# Designing a minibinder against a Thiotrichales peroxidase

The target is a peroxidase from Thiotrichales.

Target sequence: MTKIPKYQQGILENLPSSAIYLFFVLENKSKLNEVMQTLRQLIDGQSTVIGLGEALMHKAELKSDFKAYTPTIKQQKLAPKTHCDLVLWLRDNDQGMLMHKARQMIAIASDAFKCTDISRACTYLTYVEDGKMVDHDLSGFEDGTENPKGDEQFNTAIIVSDDKYLDGSSFWTIQKWQHDFAWLDKASQQAKEEIIGRSLDDNREFEDNKPFAHVKRTAQESFEPEAFMWRRSMPWINDRLEGGLMFSCFATSFYPFEAQFLRMTGEEDGIVDGLFKFSKIVSTQFLWCPPFVKGKLVLPKFE

Starting binder sequence: MSVKKLVRRLARAFARRGYAAEVLRNDDGDADGVRAQIYEFTVLVHVSPGTVEPEVVNEPADERLLRELEAVILEAERR

Every structure and every shift in binding described here is computed, not measured.

## The first helix and the nearby strand and loop

The first mutant changes the binder's arginine 8 and valine 23 to histidine. Arg8, on the first helix, forms a salt bridge with target Glu129 and leans on Asp202. Val23, on the first strand, lies against target Tyr127 and Glu129 and shares a backbone hydrogen bond with Val128. The takeaway for this pair is that predicted binding deteriorates. The binder cannot be placed with confidence, so there are no contacts to explain why. The starting design remains the current lead.

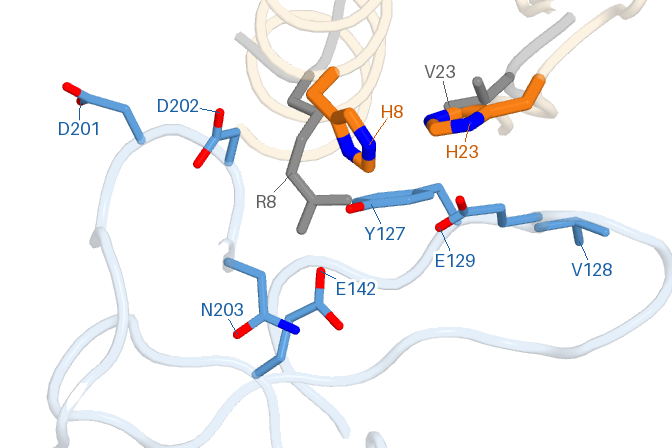
Arginine 8 and valine 23 to histidine, with old side chains in gray, new ones in orange, and target residues including Tyr127, Glu129 and Asp202 in blue. Throughout, dashed lines are the polar contacts of just the one model drawn; the text counts only contacts that most of the models share.

Next come arginine 8 to lysine and arginine 9 to lysine, replacing the salt-bridge partners of target Glu129 and Asp201, respectively. In silico, affinity improves over the current lead, and both changes are kept. Lys8 retains the old contacts and adds a hydrogen bond to target Tyr127 and a salt bridge to Glu142. Lys9 only grazes Asp201, while binder Lys4 now meets Asp202. Lysine's compact charged tip may fit better among the acids around position 8, though neither change is tested alone.

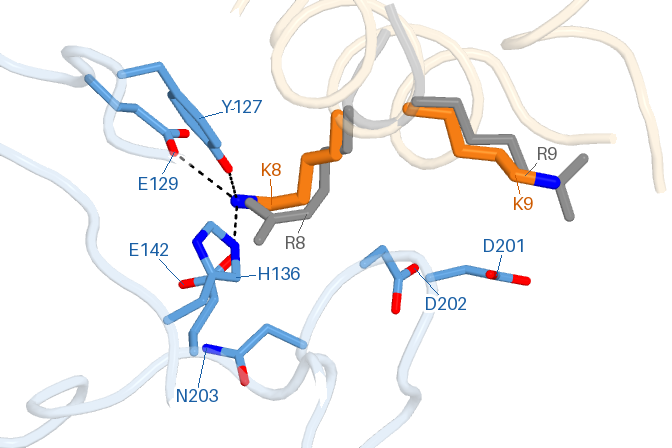
Arginines 8 and 9 to lysine, with target Tyr127, Glu129, Glu142 and Asp201.

Alanine 31 to arginine alters a binder loop residue that has no lasting contact with the target. With this change in place, the binder is expected to bind better, and the mutant becomes the current lead. Arg31 forms a salt bridge with target Glu129, presumably because its long, positive side chain spans a gap that alanine cannot.

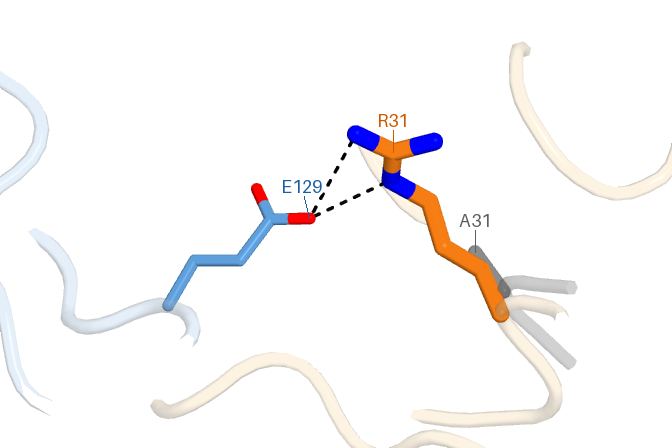
Alanine 31 to arginine, with target Glu129.

Alanine 11 to phenylalanine enlarges a helix residue that rests on target Tyr127. Here the upshot is that predicted binding deteriorates sharply, so Ala11 stays. No reliable bound arrangement emerges. My guess is that a space suited to a methyl group cannot take a benzyl group without pushing the helix away.

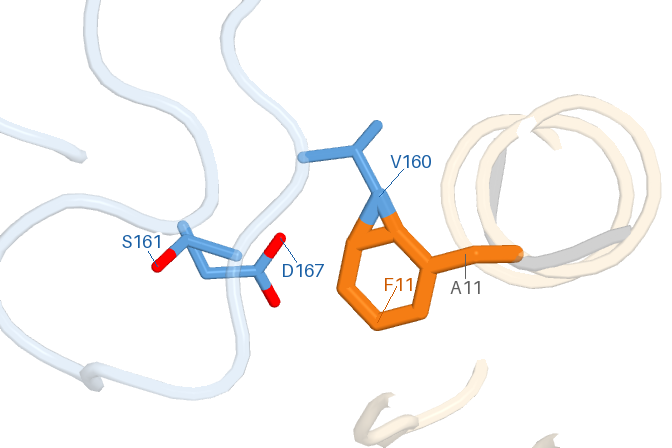
Alanine 11 to phenylalanine, with the old binder overlaid on the new pose and target Val160, Ser161 and Asp167 drawn.

Lysine 5 to alanine trims a helix side chain lying against target Asp201 and Asp202. Computed affinity rises above that of the current lead, and Ala5 is carried forward. It only brushes the two aspartates, while binder Arg12 gains contact with target Leu125. Lys5 makes no salt bridge despite its acidic neighbours, so little may be lost by exchanging it for a small residue that favors a helix.

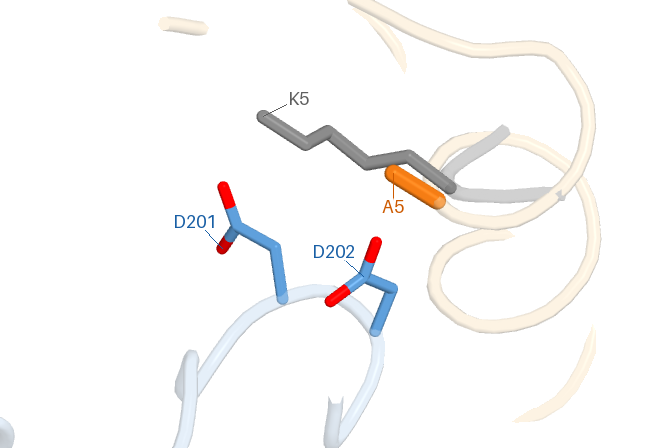
Lysine 5 to alanine, with target Asp201 and Asp202.

The next mutant combines lysine 8 to arginine with valine 23 to isoleucine. Lys8 engages target Tyr127, Glu129, Glu142 and Asp202, and Val23 sits along Tyr127 to Glu129. With both in place, the binder is predicted to bind far worse, and neither is kept. Arg8 gives up Tyr127 and both glutamates, hydrogen bonding instead to target His136 and the backbone of Leu200 and Asp201. Binder Arg12 trades its Leu125 contact and Asp201 backbone bond for hydrogen bonds to His136 and the Gly140 backbone. Ile23 keeps valine's contacts. The arginines may be competing for one site, but isoleucine's extra bulk could also contribute.

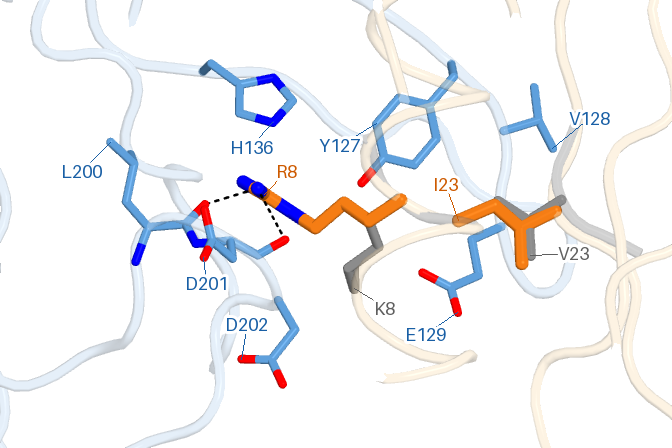
Lysine 8 to arginine and valine 23 to isoleucine, with target Tyr127, Glu129, His136 and Asp201.

## The helix over target Leu125

Arginine 16 to serine shortens a residue farther along the helix, where it leans on target Leu125. The message here is that predicted binding holds steady, and the current lead keeps Arg16. Ser16 hardly reaches the leucine, which suggests that this contact contributes little.

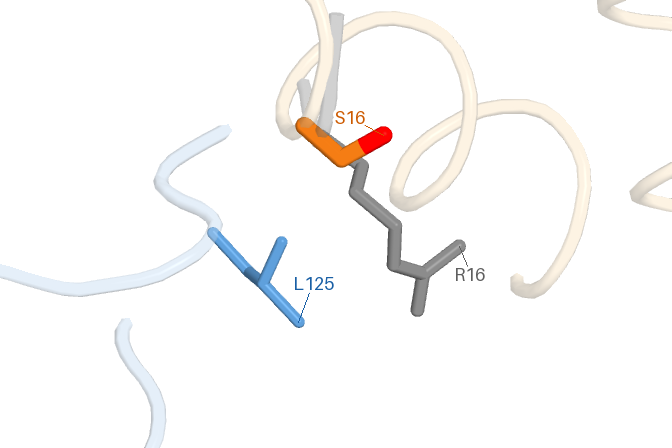
Arginine 16 to serine, with target Leu125.

Arginine 12 to alanine removes a side chain that lies across target Leu125, Tyr127 and His136 and hydrogen bonds to the Asp201 backbone. In silico, affinity falls far below that of the current lead, and the change is dropped. Ala12 makes only glancing contact with Leu125 and Tyr127, and a new salt bridge from binder Lys9 to Asp201 does not compensate. Arginine probably does two jobs here, covering the surface with its length and anchoring the helix with its polar tip.

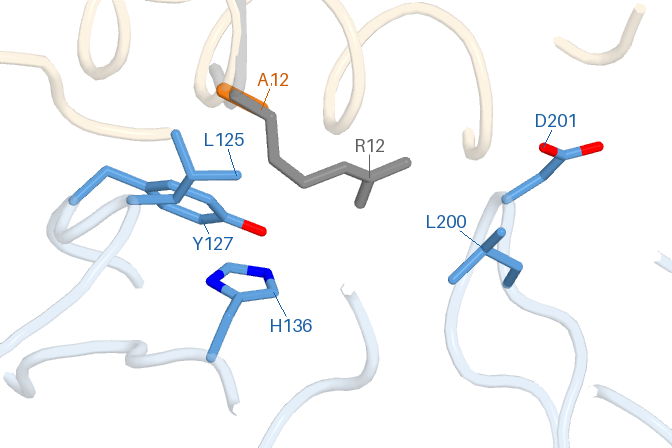
Arginine 12 to alanine, with target Leu125, Tyr127, His136 and Asp201.

## Around the paired strands

Arginine 25 to glutamate reverses a charge on the binder's first strand, where Arg25 forms salt bridges with target Glu129 and Asp130. This mutant is expected to bind less well, so Arg25 stays. Both bridges vanish and Glu25 sits close to Asp130. Lost attraction and added repulsion likely outweigh the contacts gained elsewhere, including a salt bridge from binder Lys9 to target Asp201.

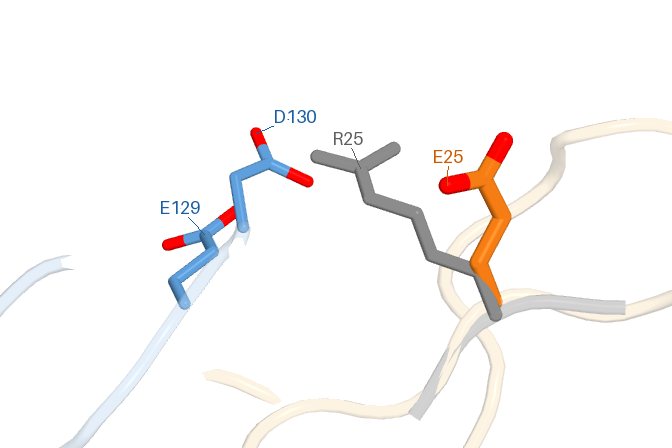
Arginine 25 to glutamate, with target Glu129 and Asp130.

Alanine 20 to leucine, in a binder loop, comes with isoleucine 73 to valine, in the second helix. Neither original residue touches the target consistently. The result is that predicted binding stays about the same, and neither change is adopted. Leu20 just skims target Val128 and Val73 makes no stable contact, so both positions appear peripheral.

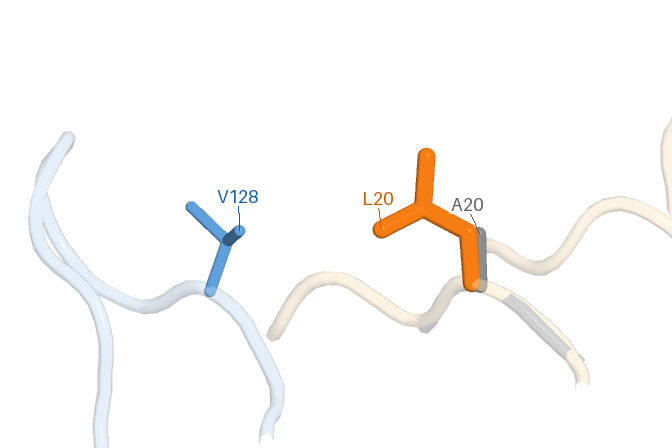
Alanine 20 to leucine, with target Val128.

## The helix against the target's acidic residues

Lysine 8 to asparagine is paired with alanine 15 to valine. Lys8 bridges target Glu129 and Glu142 and bonds to Tyr127, while Ala15 rests on Leu125. Modelled affinity declines relative to the current lead, which stands. Asn8 hydrogen bonds to the target's Asp201 backbone in place of lysine's whole network. Val15 extends to Thr126 and Tyr127, but binder Arg12 loses Tyr127. Either the missing charge or crowding by valine could be responsible.

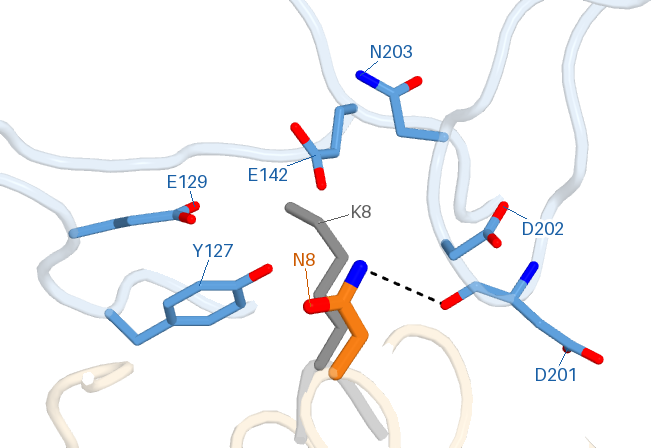
Lysine 8 to asparagine, with target Tyr127, Glu129, Glu142 and Asp201.

Lysine 9 to arginine restores the starting residue where lysine scarcely meets target Asp201. With arginine back, the binder is predicted to bind about equally well, and the current lead is unchanged. Arg9 does form a salt bridge with Asp201, but such a pair may gain little over the same charges surrounded by water.

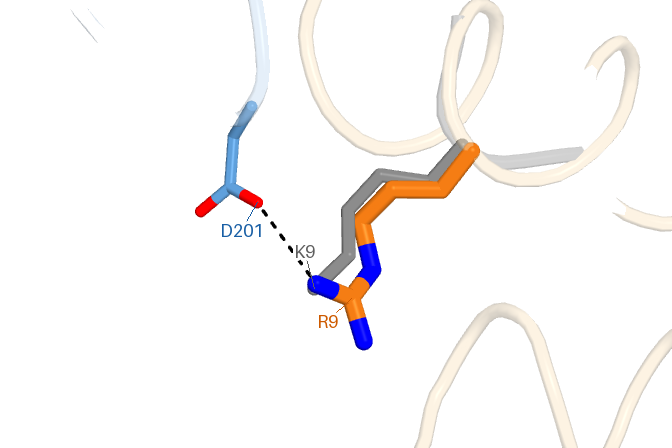
Lysine 9 to arginine, with target Asp201.

Arginine 12 to asparagine puts a short, neutral amide where arginine spans target Leu125, Tyr127, His136 and the Asp201 backbone. The takeaway is that predicted binding weakens, and Arg12 is retained. Asn12 has only faint contact with the first three and misses the backbone bond, while binder Lys8 gains a hydrogen bond to His136 and loses its Glu129 salt bridge. Like alanine, asparagine seems to lack the necessary reach, and perhaps the charge.

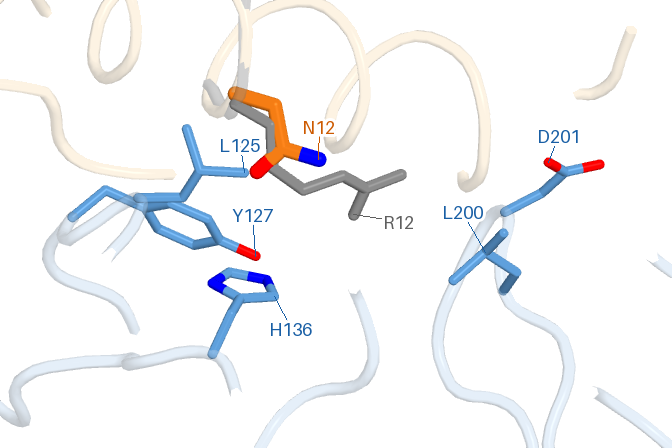
Arginine 12 to asparagine, with target Leu125, Tyr127, His136 and Asp201.

Another mutant joins lysine 8 to leucine with arginine 25 to lysine. Lys8 pairs with target Glu129 and Glu142, and Arg25 with Glu129 and Asp130. In silico, affinity drops below that of the current lead, and both changes are discarded. Lys25 preserves its position's salt bridges. Leu8 lies against target Tyr127 and Asp202 without lysine's polar bonds, and binder Lys4 leaves Asp202. I suspect the lost charge at position 8, although the pair cannot settle that.

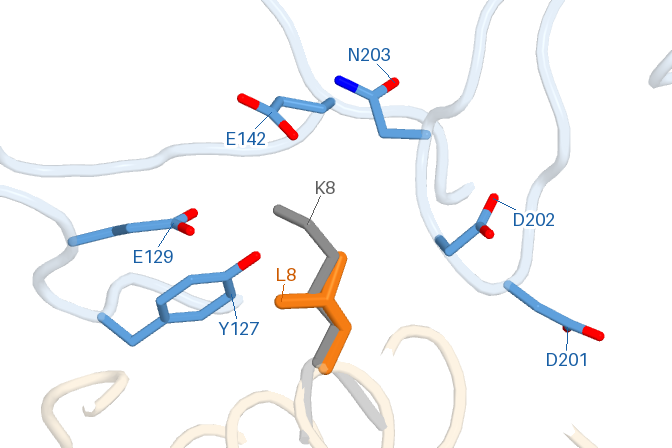
Lysine 8 to leucine, with target Tyr127, Glu129, Glu142 and Asp202.

Lysine 4 to threonine now accompanies lysine 9 to arginine. Lys4 rests against target Asp202, and Lys9 is at the fringe of Asp201. With these in place, the binder is expected to bind better, and both enter the current lead. Thr4 keeps the Asp202 contact, and Arg9 lies along Asp201 and forms a salt bridge with it. Binder Ala5 also settles on that aspartate, and Arg12 gains a salt bridge to it. Since Arg9 alone makes little difference, threonine probably matters, by itself or together with arginine, perhaps by adjusting how the helix sits.

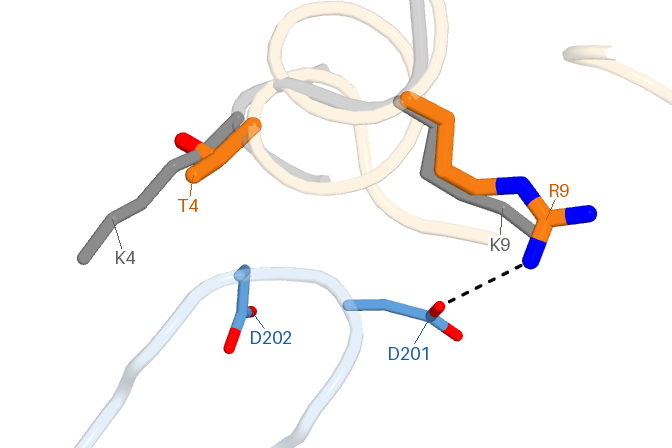
Lysine 4 to threonine and lysine 9 to arginine, with target Asp201 and Asp202.

## Helix and strand around target Leu125 and Tyr127

Arginine 16 to isoleucine is combined with valine 23 to histidine. Arg16 touches target Leu125, while Val23 contacts Tyr127 and Glu129 and pairs with the Val128 backbone. The upshot is that predicted binding deteriorates greatly, so the current lead stands. Ile16 still meets Leu125, and His23 keeps the backbone bond and Glu129 but loses Tyr127. Binder Arg12 also loses Tyr127, along with its Asp201 salt bridge. Both mutants containing His23 fare poorly, suggesting that a polar ring is a poor substitute for valine, though it is never tested alone.

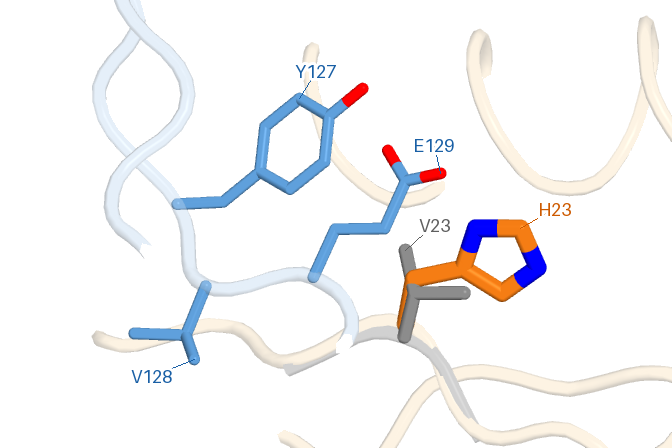
Valine 23 to histidine, with target Tyr127, Val128 and Glu129.

## The interface as a whole

The best design carries lysine 4 to threonine, lysine 5 to alanine, arginine 8 to lysine and alanine 31 to arginine, with position 9 back at its original arginine. It is predicted to bind far better than the start, and its interface is modelled with confidence.

Final binder sequence: MSVTALVKRLARAFARRGYAAEVLRNDDGDRDGVRAQIYEFTVLVHVSPGTVEPEVVNEPADERLLRELEAVILEAERR

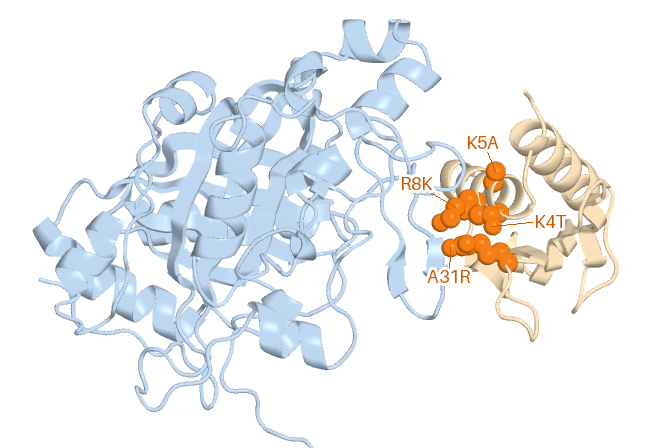
The whole final complex, with the target in pale blue, the binder in pale orange, and side chains that differ from the start as orange spheres.

The predictions favor a binder that brings well-placed positive charges to an acidic surface while fitting closely around target Tyr127. On the helix, the clearest requirement is arginine at position 12, reaching across target Leu125, Tyr127 and His136 to Asp201. Lysine appears best at position 8, between target Glu129 and Glu142, though that evidence comes from paired changes. Threonine at 4 and alanine at 5, with arginine at 9, suit the target's Asp201 and Asp202 loop.

On the strand, binder Ala21 and Val23 pair with the backbone of target Val128, and the compact, nonpolar valine also covers Tyr127. Positive side chains are favored at binder position 25, facing target Glu129 and Asp130, and at loop position 31, facing Glu129. Binder positions 16, 20 and 73 look more forgiving.

The predictions argue against a bulky ring at binder position 11, a short side chain at 12 and a negative charge at 25, and more tentatively against histidine at 23 or a neutral residue at 8.